# Swaps in a minibinder against a Vibrio diphosphokinase

The target is 2-amino-4-hydroxy-6-hydroxymethyldihydropteridine diphosphokinase from Vibrio, an enzyme of folate synthesis. Its site is a largely hydrophobic surface formed by two helices, bordered by loops and short stretches of strand.

Target sequence: MNRVYLGLGSNIEPLKHCVQAIVAIKAVSSAVRCSTAYQSDAVGFDGPRFVNLVVEMETELSLEQVATFCRELEFTLGRPELAEKNQNRSIDIDILLFNDLISNTPSIPRADIHQFAFVLLPMYELAPNLVIPGTVTSISQLWEQRQHQLLVQQPITPIQLDC

Starting binder, 63 residues in three helices: NEEEEEEEEFEELLIEELEKLAEKFKKKINFESAKKYLKALREILKYPSPEEQAKKAKEFLSQ

Here is the predicted structure of the unmutated complex.
């Protein structure tokens, strides 16, 4: 049984696509917990606002199998040509953590945890006491250290999404 | 808007049917069951409207 944290993001019909992704994740999980979803402005391009959340899943799938499942789910929800040339996303599903594993391909722990309020705040909600693999820093310690800077630079607003 | 409200009703129905389908596969969590769910979802999403997608999802539940 593996504990996995997935970052979800979408700015094309984002509530629809996030909910469909969560239902698919539930199909391969013995347990699922979702963070609050957060809306934010697109960064680095002109586009619709994003909705992001984190999903904690318990699964018997391996890291490779989870990665394949996430990639195929992204394609199933409508992605391949847009992903290459367009920063709008029907759904983007990233593996943030797999258990206490440190990996380079895919990069785990994913750097997004440190870089984005719309990842770190959801992680804080789900797993405040989790120590980030390869460090001595818990998610709550990281949030305490980074929240002011992140929230000033990256305003986010909670939005209702049923898990 | 009556047309928009009707589409929202079918989107909700589709989600309900997909949740039932996910629970059906959840009993045997393994990679083969995961691939079967995604295959079913791809077939369902080929239909252009939420109403048709929900109808297709119901067909998978009866298998």
């Amino acid at each position: 049984m593996n504990r996995v944290y997935l970052g979800l993001g979408s700015n094309i019909e984002p509530l629809k696509h996030c909910v469909q992704a969560i239902v698919a994740i539930k199909a391969v999980s013995s347990a699922v917990r979702c963070s609050t979803a957060y809306q934010s402005d697109a960064v680095g391009f002109d586009g619709p606002r994003f909705v992001n959340l984190v999903v904690e899943m318990e699964t018997e799938l391996s890291l490779e199998q989870v990665a394949t499942f996430c990639r195929e789910l992204e394609f199933t929800l409508g992605r391949p040509e847009l992903a290459e040339k367009n920063q709008n996303r029907s759904i983007d599903i990233d593996i943030l953590l797999f258990n206490d594993l440190i990996s380079n391909t895919p990069s785990i722990p994913r750097a997004d945890i440190h870089q984005f309020a719309f990842v770190l705040l959801p992680m804080y909600e789900l797993a405040p006491n989790l120590v980030i693999p390869g460090t001595v820093t818990s998610i709550s310690q990281l949030w305490e250290q980074r929240q002011h800077q992140l929230l000033v630079q990256q305003p986010i607003t909670p939005i209702q999404l049923d898990c | 808007n009556e047309e928009e409200e009707e589409e929202e009703e079918f989107e909700e129905l589709l989600i309900e049917e997909l949740e039932k389908l996910a629970e059906k596969f959840k009993k045997k969590i393994n990679f083969e069951s995961a691939k079967k769910y995604l295959k079913a979802l791809r077939e369902i999403l080929k239909y252009p409207s939420p109403e048709e997608q929900a109808k297709k999802a119901k067909e998978f539940l009866s298998q």

Binder helix 1 lies along target V19, V23 and A27, and the following loop meets target V28, S29 and S30. Binder helix 2 covers target Q65, T68, F69, E72, L73 and T76. All structures and binding outcomes here come from prediction, and none has been measured. Each trial makes its swaps in the current lead, the best design so far.

## Trial 1: F31S and L38H

Versus the starting design, this variant is predicted to be a far weaker binder. Binder F31 originally rests on target L61, Q65 and T68, and binder L38 on target F69, E72 and L73. With both turned polar, no reliable binding arrangement emerges. Lost hydrophobic packing is the likely cause, and the swaps are dropped.

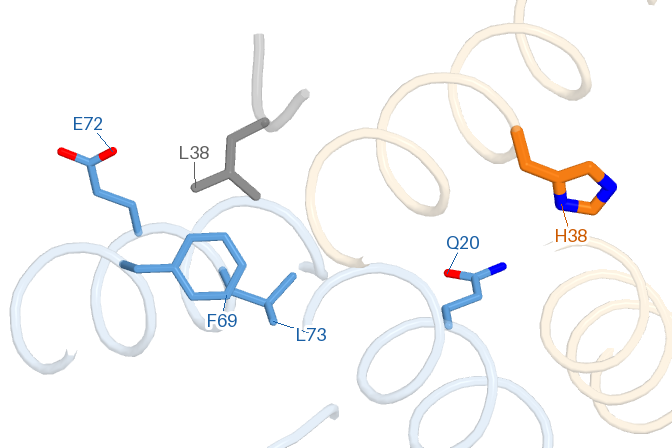
L38H overlaid on the earlier pose, with the old side chain gray, the new one orange, and target Q20, F69, E72 and L73 blue. These views use one predicted model apiece and draw its polar contacts as dashes; the text follows the consensus of the predictions, so the two can differ.

## Trial 2: I15K, A22V and F31H

The binder carrying these swaps roughly matches the current lead in predicted binding. Binder H31 only grazes the patch that phenylalanine covers. However, binder K15 keeps target V19 and hydrogen-bonds to the backbone of target D162, while binder V22 extends from target A27 to V23 and K26. Gains and losses may cancel, and the lead is unchanged.

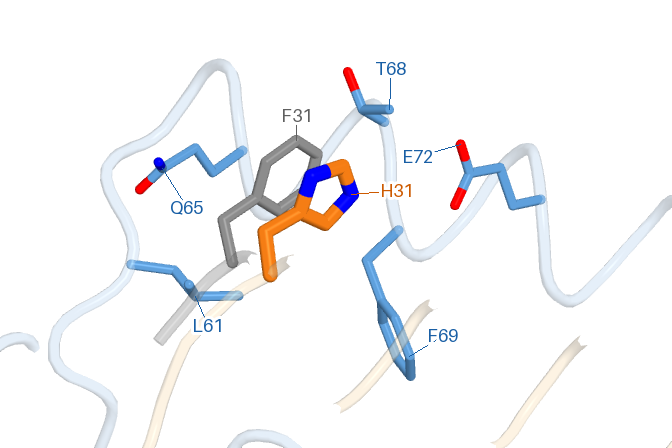
F31H with target L61, Q65, T68, F69 and E72.

## Trial 3: K46A and E51K

The prediction for this pair is enhanced binding. Neither binder position touches the target steadily, before or after, and binder R42 loses its contact with target T76, so the contacts do not explain the gain. Both swaps enter the current lead.

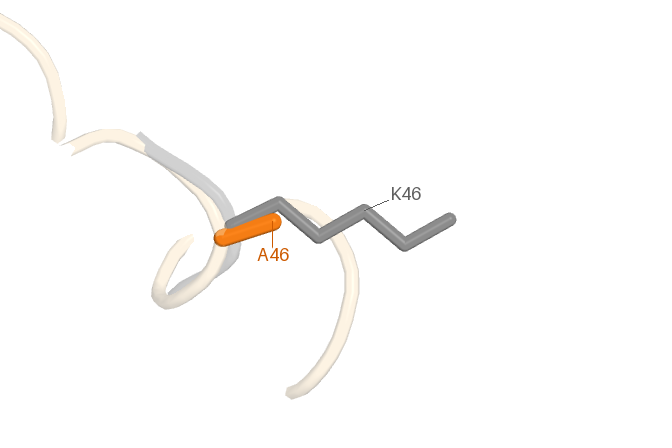
K46A, with no target residue near enough to draw.

## Trial 4: K35R and S49T

Upon these swaps, the complex is expected to form less readily. Binder K35 only brushes target E72, whereas R35 forms a salt bridge with it. Binder position 49 stays off the interface. The new charge pair looks favorable, which leaves the decline unexplained, and neither swap is kept.

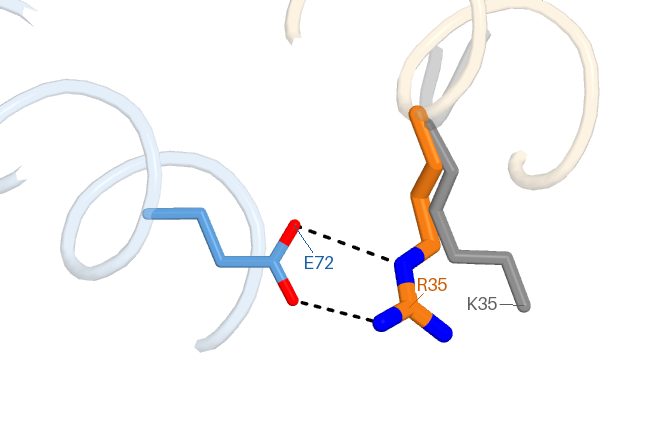
K35R with target E72.

## Trial 5: A22V and Y37F

Against the current lead, this variant is predicted to be about as good a binder. Binder V22 again adds target V23 and K26, while binder K26 leaves target S30. Binder F37 sits on target A24 and A27 just as tyrosine does, suggesting that the ring matters more than the hydroxyl. The lead stays as it is.

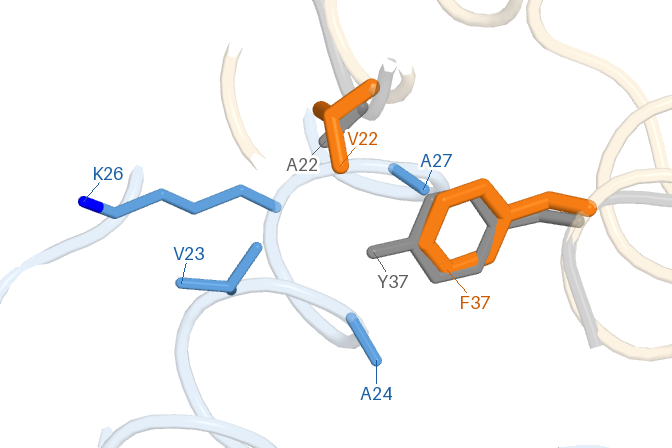
A22V and Y37F with target V23, A24, K26 and A27.

## Trial 6: K26R, K28A and K35R

With these swaps, the binder falls far short of the current lead in modelled binding. Binder R26 spreads from target S30 to A27 and S29, but binder I29 loses its hold on target V28, S29 and S30. Binder R35 again pairs with target E72, and binder position 28 has no steady partner either way. The loosened loop may be the cost, and all three are discarded.

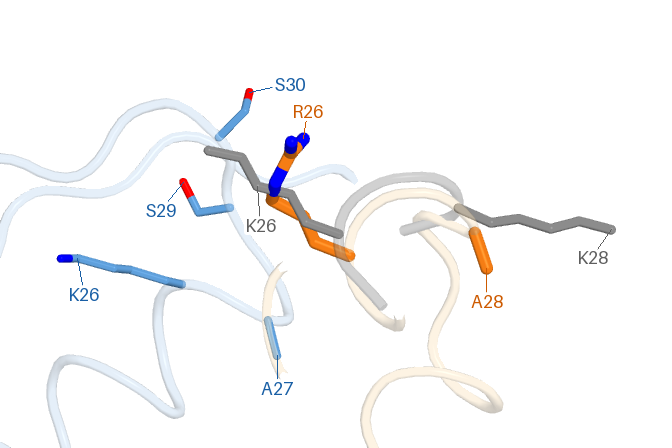
K26R and K28A with target K26, A27, S29 and S30.

## Trial 7: A22K and F25L

The predicted call is greatly reduced binding. Binder K22 reaches target V23, K26 and A27, binder L25 loses the ring's light touch on target A27, and binder K26 leaves target S30. Valine at 22 reaches the same residues without evident harm, so a positive charge beside target K26, or the missing ring, may be responsible. The pair is dropped.

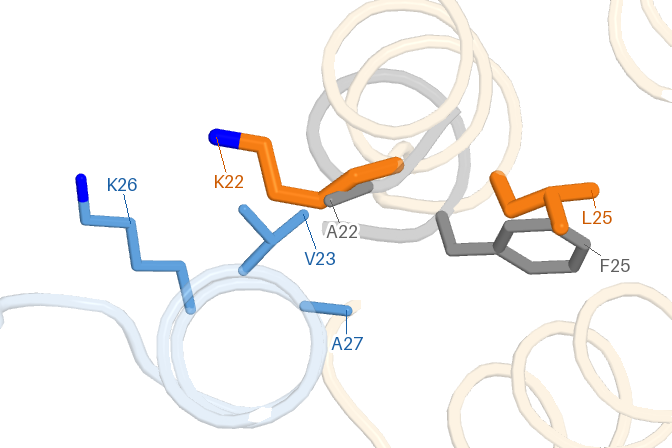
A22K and F25L with target V23, K26 and A27.

## Trial 8: E11F and F31D

After these swaps, the complex is predicted to form far less readily. Replacing binder E11 removes a negative charge near target E13, but binder D31 brings a carboxylate to where the ring lies against target L61, Q65 and T68. The variant cannot be placed with confidence, plausibly because burying that charge is costly. The current lead stands.

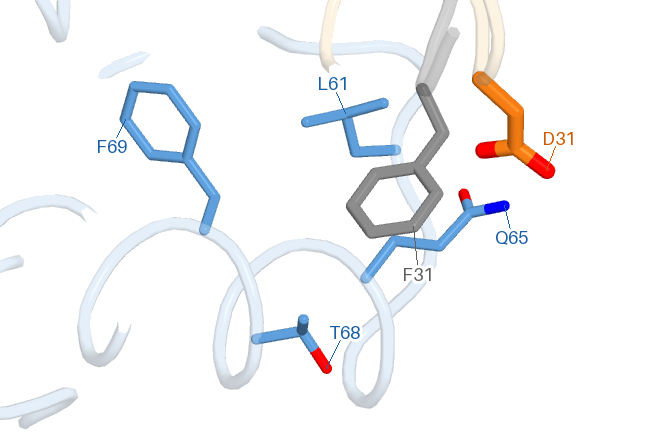
F31D overlaid on the earlier pose, with target L61, Q65, T68 and F69.

## Trial 9: E19A and L38W

Compared with the current lead, this variant is expected to bind much more weakly. In the lead, binder E19 leans on target V23, and binder L38 fits against target F69, E72 and L73. The variant has no dependable docked position. Tryptophan may be too bulky, though shortening residue 19 could also contribute. Neither swap stays.

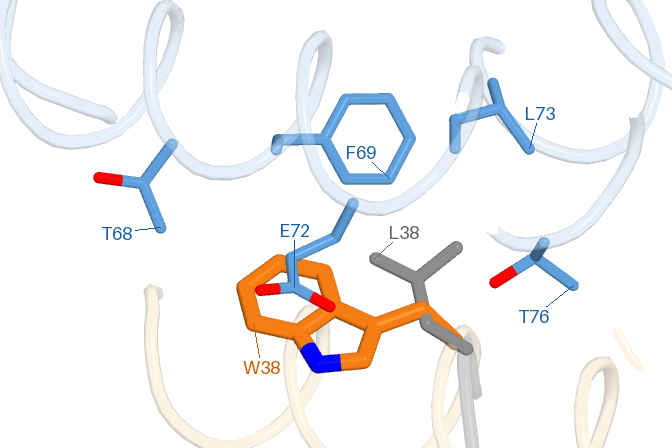
L38W with target T68, F69, E72, L73 and T76.

## Trial 10: K26R, Y47Q and S62N

The binder carrying this trio outperforms the current lead in predicted binding. Where binder K26 rests on target S30, R26 lies against target A27 and hydrogen-bonds to the backbone of target S29 and S30. Binder A22 gains target V23, while binder positions 47 and 62 remain without steady contacts.

Arginine's several hydrogen-bond donors suit exposed backbone carbonyls and may explain the gain. Still, it is never tested alone, and in trial 6 it lacks these bonds. All three swaps are carried forward.

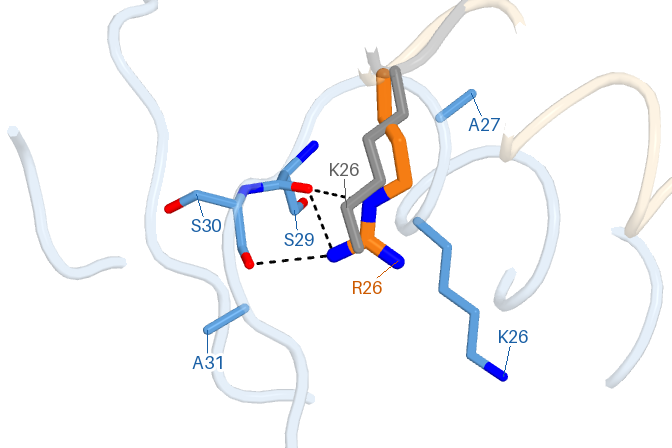
K26R with target K26, A27, S29, S30 and A31.

## Trial 11: I15W and N30W

The computed result is a large loss of binding. Beforehand, binder I15 sits on target V19 and binder N30 skims target L61. With two tryptophans, no trustworthy complex emerges. Either ring might crowd the interface or distort the binder, and both are set aside.

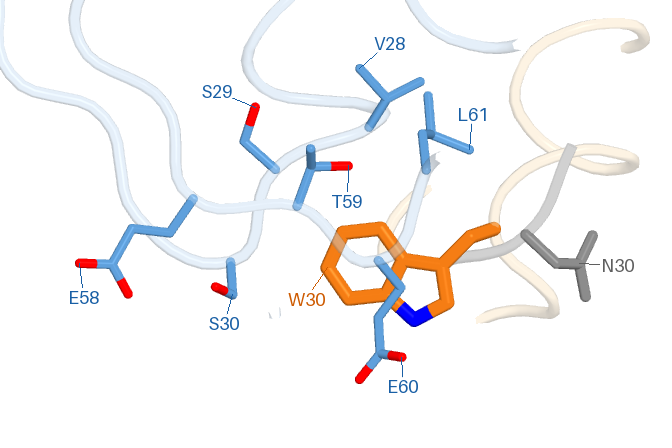
N30W with target V28, S29, S30, E58, T59, E60 and L61.

## Trial 12: F31L and L38S

Upon these swaps, the modelled complex forms far less readily. Binder L31 keeps target Q65 but loses T68. Binder S38 only brushes target F69, E72 and T76, giving up leucine's close fit against target F69, E72 and L73. Shrinking both side chains probably leaves helix 2 poorly anchored, and the current lead is retained.

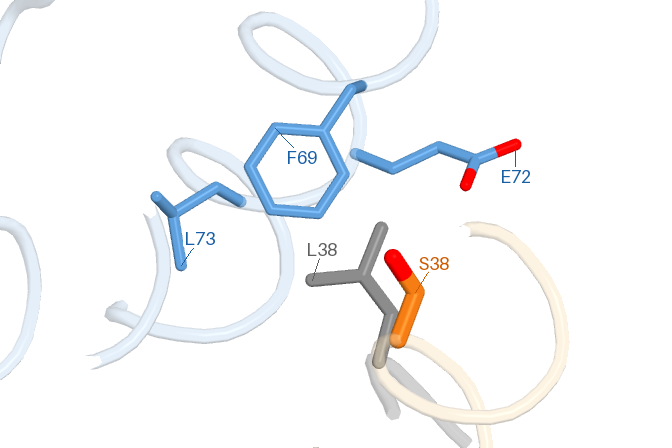
L38S with target F69, E72 and L73.

## Trial 13: F25H, K35R and K56L

Versus the current lead, this variant is predicted to be much the weaker binder. Binder H25 grazes target A27 as phenylalanine does, and binder position 56 stays clear of the target. Salt bridges appear from binder R35 to target E72 and from binder E19 to target K26. Yet binder R26 loses its bonds to the backbone of target S29 and S30, and binder I29 leaves target V28. These losses seem to outweigh the charge pairs, and nothing is kept.

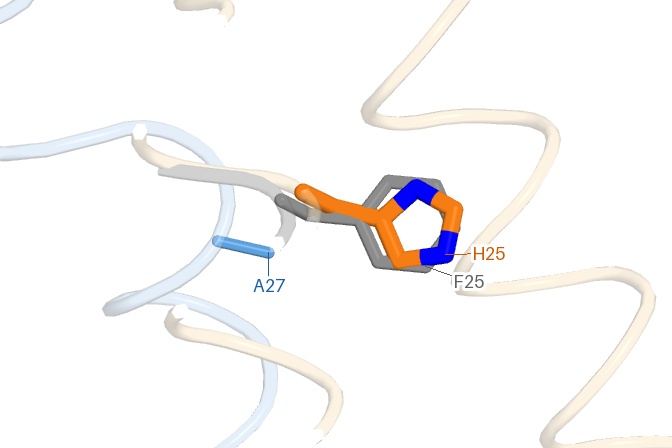
F25H with target A27.

## Trial 14: L14E and F31I

Carrying this pair, the binder is expected to underperform the current lead by a wide margin. Binder E14 loses leucine's faint contact with target Q20, and binder I31 holds target Q65 but not T68. Helix 1 appears to shift: binder I15 and L18 gain target V23 and Q20 respectively, binder A22 loses target V23 and A27, and binder R26 loses its bond to target S30. Either swap could be responsible, and both are dropped.

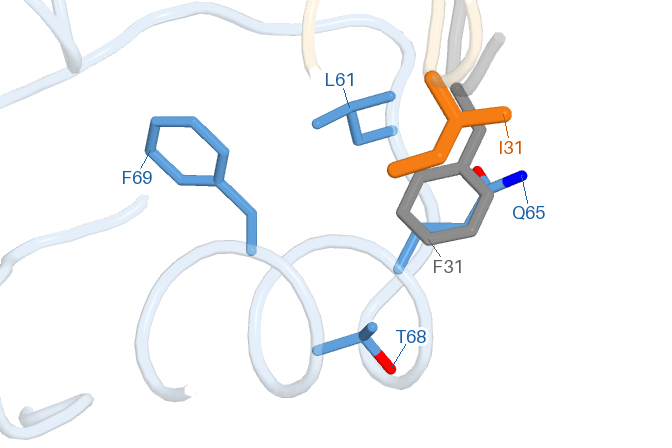
F31I with target L61, Q65, T68 and F69.

## Trial 15: N1S and K35Q

The predicted call for these swaps is stronger binding. Binder K35 has no steady partner in the current lead, whereas Q35 hydrogen-bonds to target E72, and binder R42 regains target T76. Binder position 1 stays off the interface. A neutral amide may engage the glutamate without disturbing nearby packing, though its effect is not separated from that of N1S. Both swaps join the lead.

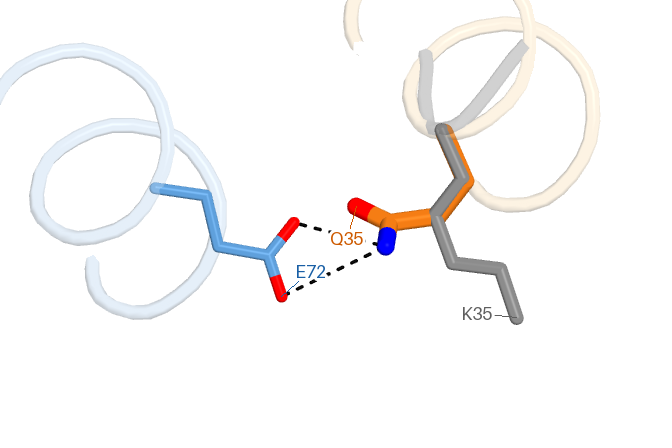
K35Q with target E72.

## Trial 16: K36L and K56L

With these swaps, the complex is computed to form far less readily. Neither binder position contacts the target steadily, before or after. Binder R26 trades hydrogen bonds to the backbone of target K26 and S29 for packing against target S29 and S30. Binder E19 pairs with target K26, and binder E11 no longer sits close to target E13. The harm may be indirect, through the binder's own fold, and the swaps are discarded.

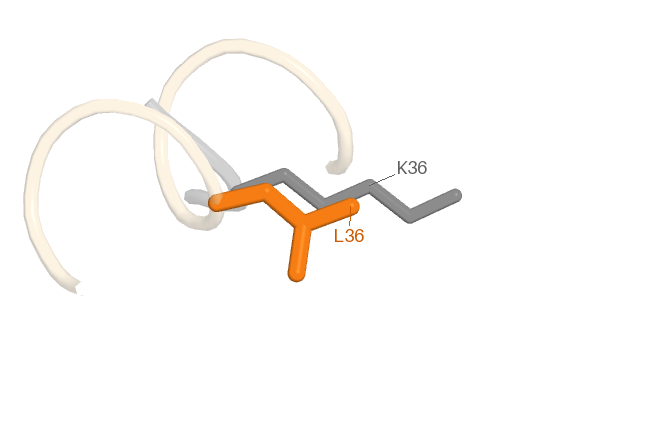
K36L, with no target residue near enough to draw.

## The final design

The best design comes from trial 15 and carries N1S, K26R, K35Q, K46A, Y47Q, E51K and S62N. It is predicted to bind far better than the start, with a confidently modelled interface.

Final sequence: SEEEEEEEEFEELLIEELEKLAEKFRKKINFESAQKYLKALREILAQPSPKEQAKKAKEFLNQ

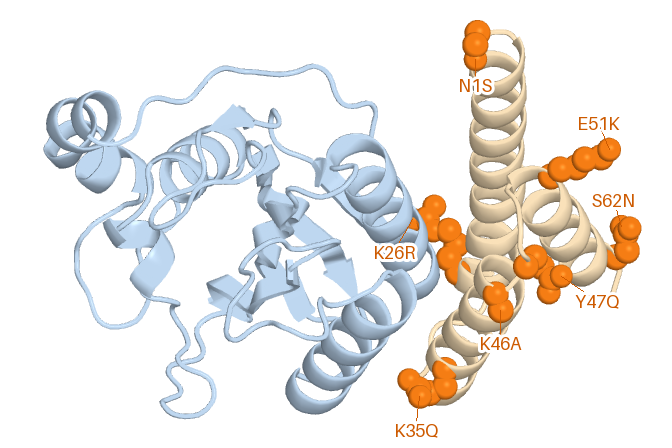
The final complex, with the target pale blue, the binder pale orange and side chains that differ from the start as orange spheres.

## What this target wants

The predictions favor hydrophobic anchors of a particular size: binder F31 on target Q65 and T68, and binder L38 on target F69, E72 and L73. Every variant altering either fares far worse, except the one with H31, although these swaps always come with others. Supporting contacts run from binder I15 to target V19, binder I29 to target V28 through S30, and binder L41 and R42 to target T76. Near target A27, the binder accommodates alanine or valine at 22 and tyrosine or phenylalanine at 37.

For polar contacts, the predictions favor arginine at binder 26, provided it bonds to the backbone of target S29 and S30, and glutamine at binder 35 facing target E72. They disfavor designs with arginine at 35 despite its salt bridge, and those with lysine at 22, a replaced F25, added tryptophans at the interface or leucines in place of binder K36 and K56.